The target is a ferredoxin from Ignavibacteria.

Target sequence: MTMIITEDCINCGACAVECPTEAIYGPGESWVENGKSLTPLSNEHFYLVTEICNECSGFKKIKCIKICPMDAIKKI

Starting antibody Fv, with each chain numbered sequentially: VH: EVQLVESGGGVVQPGRSLRLSCAASEFNFSDYYMHWVRQAPGKGLEWVALIYTKGTRKYYADSVKGRFTISRDNSKNTLYLQMNSLRAEDTAVYYCARLKSSDYGGFLYLDVWGQGTTVTVSS VL: EIVMTQSPAFMSATPGDKVNISCKASQDIRFVVNWYQQKPGEAAIFIIQESSTRGPGISPRFSGSGYGTDFTLTINNIESEDAAYYFCLQAMGQLRTFGGGTKVEIK

This is the structural model for those sequences.
Amino acid sequence: MTMIITEDCINCGACAVECPTEAIYGPGESWVENGKSLTPLSNEHFYLVTEICNECSGFKKIKCIKICPMDAIKKI
Amino acid sequence: EVQLVESGGGVVQPGRSLRLSCAASEFNFSDYYMHWVRQAPGKGLEWVALIYTKGTRKYYADSVKGRFTISRDNSKNTLYLQMNSLRAEDTAVYYCARLKSSDYGGFLYLDVWGQGTTVTVSS
Amino acid sequence: EIVMTQSPAFMSATPGDKVNISCKASQDIRFVVNWYQQKPGEAAIFIIQESSTRGPGISPRFSGSGYGTDFTLTINNIESEDAAYYFCLQAMGQLRTFGGGTKVEIK
Repeated sequence: MTMIITEDCINCGACAVECPTEAIYGPGESWVENGKSLTPLSNEHFYLVTEICNECSGFKKIKCIKICPMDAIKKI
Repeated sequence: EVQLVESGGGVVQPGRSLRLSCAASEFNFSDYYMHWVRQAPGKGLEWVALIYTKGTRKYYADSVKGRFTISRDNSKNTLYLQMNSLRAEDTAVYYCARLKSSDYGGFLYLDVWGQGTTVTVSS
Repeated sequence: EIVMTQSPAFMSATPGDKVNISCKASQDIRFVVNWYQQKPGEAAIFIIQESSTRGPGISPRFSGSGYGTDFTLTINNIESEDAAYYFCLQAMGQLRTFGGGTKVEIK
């Protein structure tokens, strides 16, 4: 199961604020795993790192999907 | 009733360091992203830095990157700005501000600001 | 870095006037723009997200418009209490950039 942020994203950043595991990074921002800087998954919009995301385990809803004003966050 | 109170400003010589504090009260500080914004005398606002709720992810304006460090102590409800290698152009009133998501979701804004603390860098 | 160019730097208005303040972004920021009001000696307060939500207690006399690179804050039926500096803020991504500000005087 993979969560993605689509090109409908307007880069508002609300999803990052809501993410309990801090799995969401900004456009062009390298992400970090175990002290290593890794290549951004998008240069154009916020992106979600599935290795860090727990799909909001412990909550009733997936918070990033709920908050996105553009409905840009999908499961695939 | 929500309050942010900055402290730690003063007059310092170029090249020196100063640490600002921002005491938060009447809200759950650990749930909010926090910002520093500054305003040079007679000038406009300049964004300085942002820190995430856990204190590990931080972002800086280019003008301060490498010299300033934002940090937070959630157990003390306090935000900090460590300012090293100060320059004359860092002279400003420094505000801390709380980032809020709109009630409708999707849009972020600085809803609560402190009254500011003044830093003067001069020889 | 995204640059926000704000104009005019100063304006004078008469109570009842309609006032427009412009911000231009150096690149497309969709509509992710905030507007802030700052009275002398005070911290700023949030007014409106462009084409969206006003802050708590903010008069409906304030409205925002624009998309892409050109944005406008409009103050309808301006009042003496609206005398202040006004700043736009691009809020796209994690970085923020303020416009240079517009001083609005009444009378």

All structures and binding changes here come from a computational model that judges predicted interfaces, and none has been measured.

What happens when VH Y33E puts an acid into CDR-H1? Predicted affinity stays about the same. The tyrosine packs on target V17 and hydrogen-bonds to the backbone of A16, and glutamate keeps only the packing. Meanwhile VH Y52 settles against target A16 and VH T56 gains a hydrogen bond to target E22, which may offset the loss. The starting design remains the incumbent, the best so far and the base for the next step.

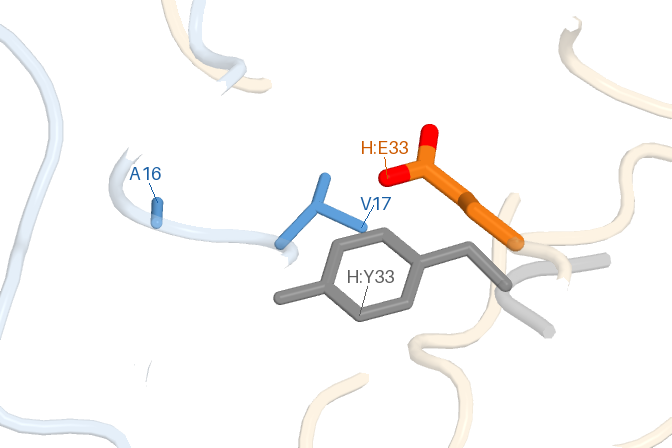
VH Y33E beside target A16 and V17, with the old side chain in gray, the new one in orange and target residues in blue. Here and below, any dashes link polar atoms that lie close in one sampled model; some don't hold up in repeat predictions, and the text doesn't count them.

How does the opposite charge, VH Y33R, fare together with VL F31L in CDR-L1? The pair is predicted to destabilize the complex and is dropped. Like glutamate, arginine keeps the contact with target V17 and loses the bond to A16. In VL, the phenylalanine rests on target I10, which the smaller leucine only grazes. Since the same hydrogen bond was expendable a step earlier, poorer cover of I10 is a plausible cause, though the arginine could also be responsible.

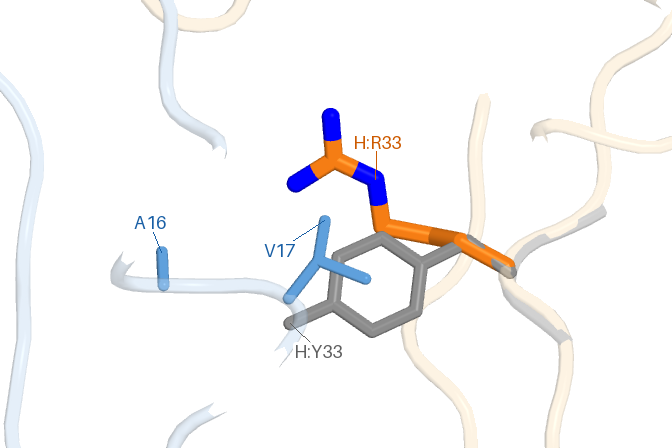
VH Y33R with target A16 and V17.

What about two amides, VH K54Q in CDR-H2 and VH S101N in CDR-H3? Predicted affinity hardly moves, so the incumbent stays. Glutamine gives up the lysine's hydrogen bond to the backbone of target P20 and its packing on E22. Asparagine trades the serine's faint touch on target I67 for an equally faint one on V17. Elsewhere, VL G93 and Q94 lose their contacts, while the gains include a salt bridge from VL R30 to target E7. The losses and gains seem to cancel.

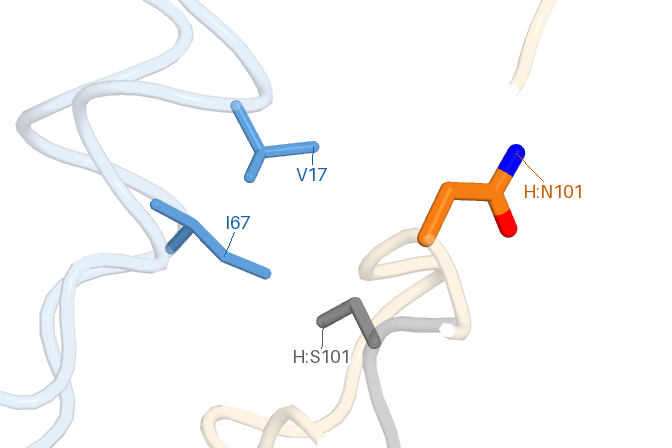
VH S101N with target V17 and I67.

Does combining VH T53E in CDR-H2 with VH F107Y in CDR-H3 make a difference? The model predicts little change in stability, and neither is kept. The glutamate brings a negative charge close to target E22, which the threonine only skims. That would normally be unfavorable, but VH T56 now packs on E22 and hydrogen-bonds to it, perhaps compensating. Position 107 stays marginal, with phenylalanine brushing target A14 and P69 and tyrosine brushing I10 and P69.

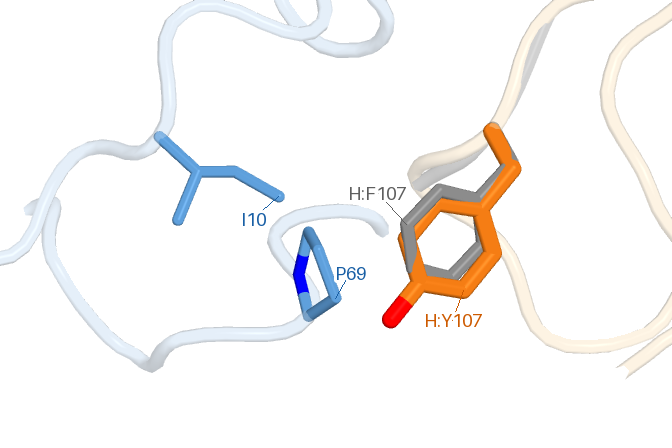
VH F107Y with target I10 and P69.

What follows from VH Y59K in CDR-H2 plus VH L108T in CDR-H3? Predicted affinity decreases, and both are discarded. The tyrosine lies against target E29 and hydrogen-bonds to it, whereas lysine packs there and forms a salt bridge. The leucine covers target G13, A14 and V17, but the shorter, more polar threonine no longer reaches G13. Losing either the ring or the nonpolar cover could explain the decline, which the new salt bridge and added contacts elsewhere do not prevent.

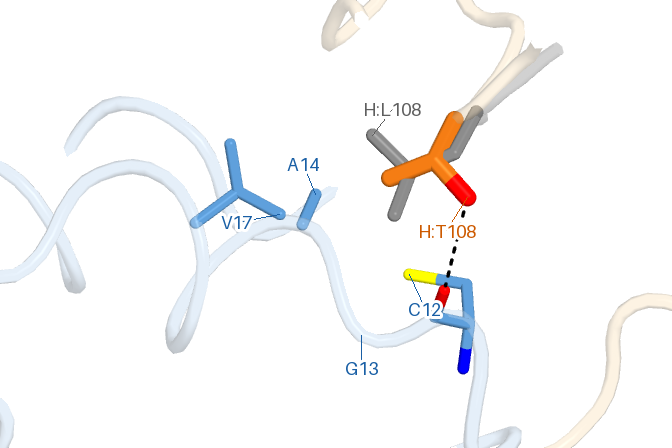
VH L108T with target C12, G13, A14 and V17.

How does the complex respond to a larger side chain at the base of CDR-H3, VH L99F? It is predicted to become less stable, so leucine stays. The leucine just reaches target V17, and phenylalanine makes no lasting contact with the target. VH S101 gains a hydrogen bond to target E18 and VH F107 packs on C12, so the contacts do not explain the decline. The ring may fit poorly within the antibody itself.

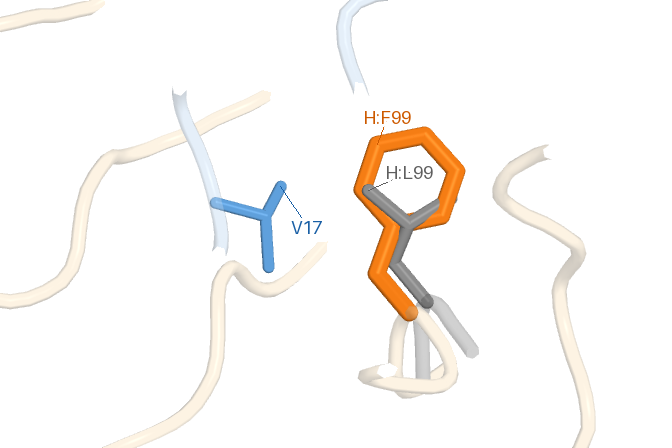
VH L99F with target V17.

What does VH Y33W do when paired with VH T56N in CDR-H2? Predicted affinity increases, making this the new incumbent. Tryptophan gives up the tyrosine's backbone hydrogen bond but packs on both target A16 and V17, small nonpolar helix residues that suit a broad ring. Asparagine turns the threonine's slight contact with target E22 into a hydrogen bond, while VH K54 stops packing on that residue. Either substitution could be behind the gain, since neither is tested alone.

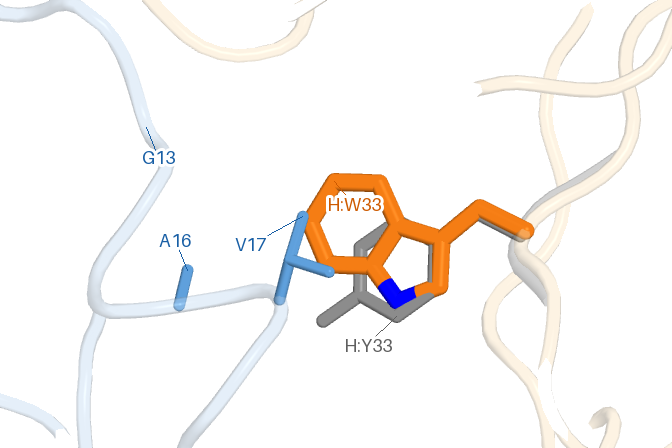
VH Y33W with target G13, A16 and V17.

Next, what comes of VH S101L together with VL Q94T in CDR-L3? The predicted affinity is essentially level, and the pair is set aside. Where serine scarcely meets target I67, leucine packs on A14, E18 and I67. Threonine retains the glutamine's packing on target F46 but loses its hydrogen bond to E29, probably for lack of reach. A gain at one site may be hiding a loss at the other.

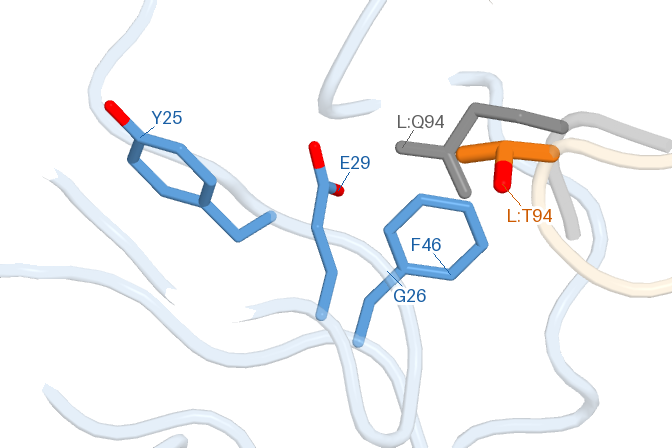
VL Q94T with target Y25, G26, E29 and F46.

What is the effect of VH Y59R on its own? It is predicted to destabilize the complex and is not adopted. Arginine looks like a natural partner for target E29, yet it makes only glancing contact, forfeiting the tyrosine's packing and hydrogen bond. VH K54 also loses its bond to target P20. Both designs with a positive charge at 59 have now fallen behind, possibly because VH R57 already pairs with E29 and a flexible chain replaces the ring poorly.

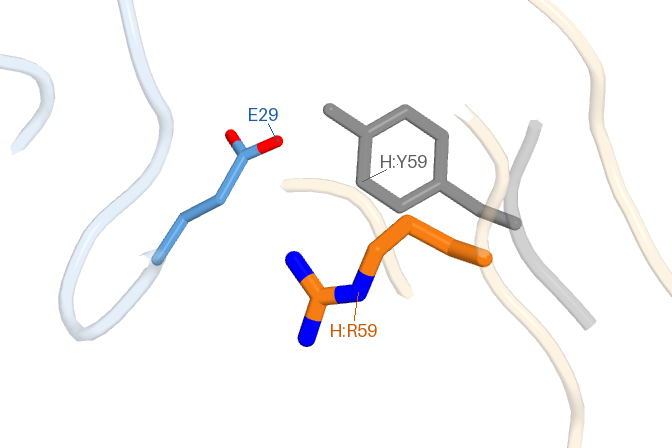
VH Y59R with target E29.

Does VH G105R, in the middle of CDR-H3, shift the prediction? Computed affinity is much as before, and the incumbent holds. Glycine and arginine alike only skirt target I67 and P69. Those nonpolar residues offer no partner for a charge, and the long side chain finds no new packing.

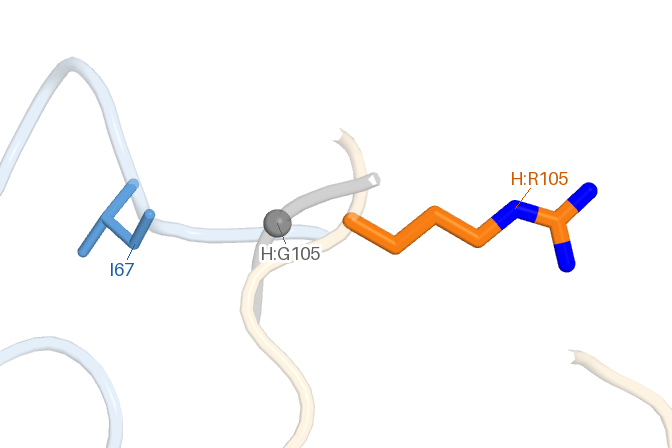
VH G105R with target I67.

What if CDR-L2 receives VL T53I? No real change in affinity is predicted, and threonine is retained. Neither side chain has a stable contact with the ferredoxin, so the extra nonpolar surface appears to have nothing to bury itself against.

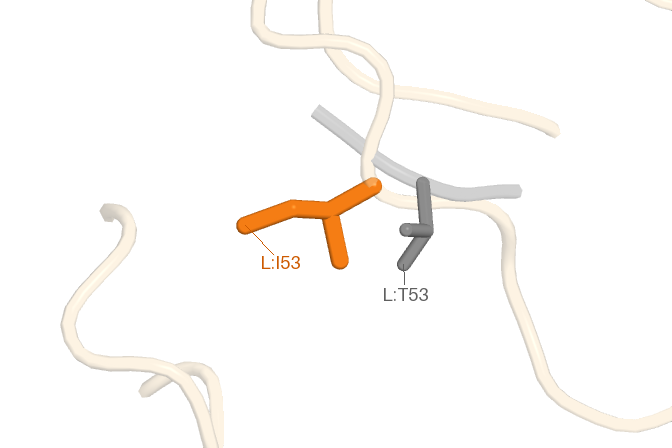
VL T53I, with no target residue close enough to be drawn.

How does VH S101L perform alone? It is predicted to stabilize the complex and joins the incumbent. Leucine again replaces the serine's marginal contact with packing on target A14, E18 and I67, with no other contacts changing. It probably fills space between two nonpolar side chains and the hydrocarbon stem of the glutamate. The same substitution on the same incumbent brought no gain alongside VL Q94T, which implies that the threonine cancelled its benefit.

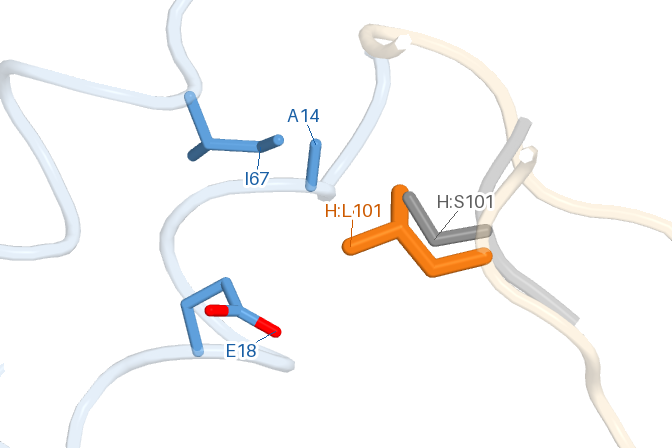
VH S101L with target A14, E18 and I67.

What happens with VL V32I in CDR-L1 and VL M92S in CDR-L3? Predicted affinity increases, and both are carried forward. Isoleucine packs on target I10 and C12 just as valine does, and its extra carbon may fit this nonpolar loop more snugly. Serine largely gives up the methionine's packing on target N11, though a small polar residue may be more comfortable beside that amide. The contacts alone do not account for the gain, and the two effects cannot be separated.

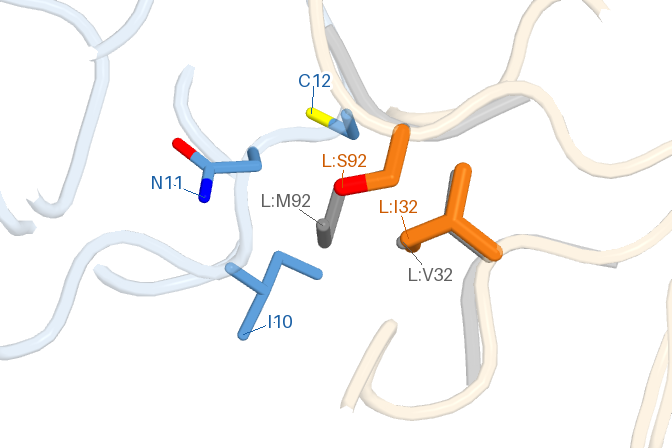
VL V32I and VL M92S with target I10, N11 and C12.

What does swapping a ring for a branched chain in CDR-H2, VH Y52L, achieve? Predicted stability is about even, so the incumbent is unchanged. Leucine packs on target E22 as tyrosine does, suggesting that this contact needs no aromatic ring. Nearby, VH N56 loses its bond to E22 while VH K54 packs there again. VL Q94 exchanges its contacts with target E29 and F46 for a bond to the backbone of P27.

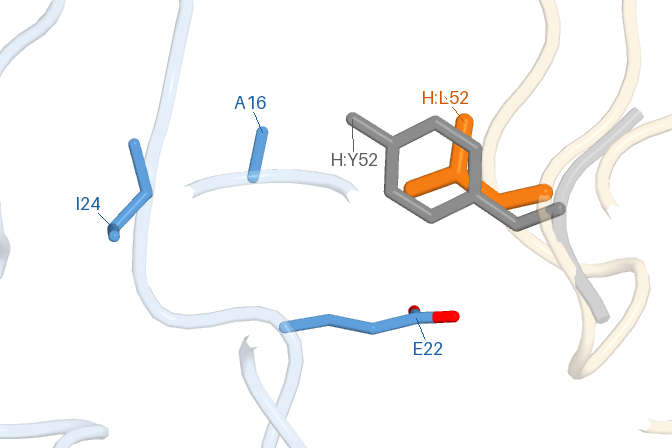
VH Y52L with target A16, E22 and I24.

And what of removing a single hydroxyl with VH Y59F? Predicted affinity is virtually unaltered, and the incumbent keeps its tyrosine. Phenylalanine loses the hydrogen bond to target E29 but still lies against it. Taken with the lysine and arginine results, this suggests that the ring matters more here than a polar bond to the acid.

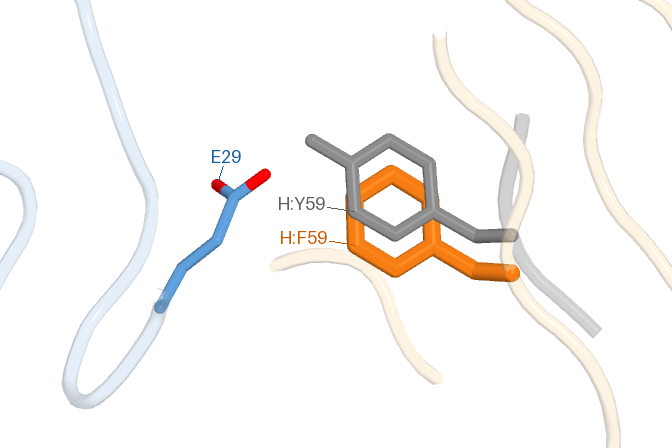
VH Y59F with target E29.

The best design overall carries VH Y33W, T56N and S101L with VL V32I and M92S. Its predicted affinity is far higher than that of the starting design, and its interface is modelled with confidence.

Final sequence: VH: EVQLVESGGGVVQPGRSLRLSCAASEFNFSDYWMHWVRQAPGKGLEWVALIYTKGNRKYYADSVKGRFTISRDNSKNTLYLQMNSLRAEDTAVYYCARLKLSDYGGFLYLDVWGQGTTVTVSS VL: EIVMTQSPAFMSATPGDKVNISCKASQDIRFIVNWYQQKPGEAAIFIIQESSTRGPGISPRFSGSGYGTDFTLTINNIESEDAAYYFCLQASGQLRTFGGGTKVEIK

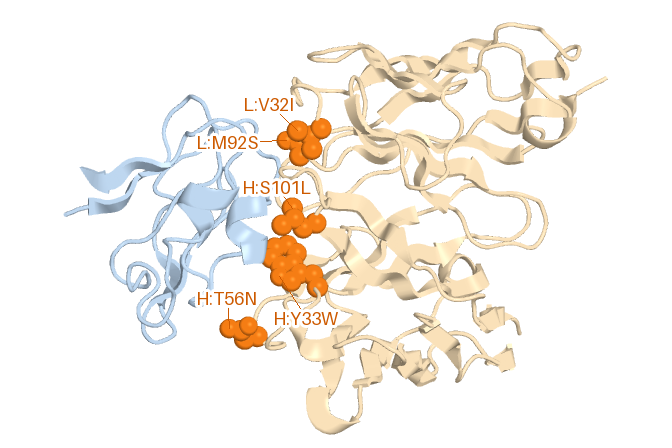
The whole final complex, with the target in pale blue, the binder in pale orange and side chains that differ from the start as orange spheres.

For this ferredoxin, the predictions favor nonpolar cover of the patch formed by target G13, A14, A16, V17 and I67. VH W33 and L108 supply much of it, and leucine at VH 101 is the one gain traced to a single substitution. Target I10 and C12 are well served by the hydrophobic VL F31 and I32, while the backbone of VL G93 bonds to that of target N11.

Around target E22 and E29, the favored design combines hydrogen-bonding side chains at VH N56 and VL Q94, a salt bridge from VH R57, and an aromatic ring at VH 59, either tyrosine or phenylalanine. The predictions argue against a positive charge at VH 59, phenylalanine at VH 99 and threonine at VL 94. Less certainly, because they were tested only in pairs, they also discourage arginine at VH 33 and smaller side chains at VL 31 or VH 108. Added bulk is predicted to help where it finds target surface to pack against, and to bring nothing at peripheral sites such as VH 105 and VL 53.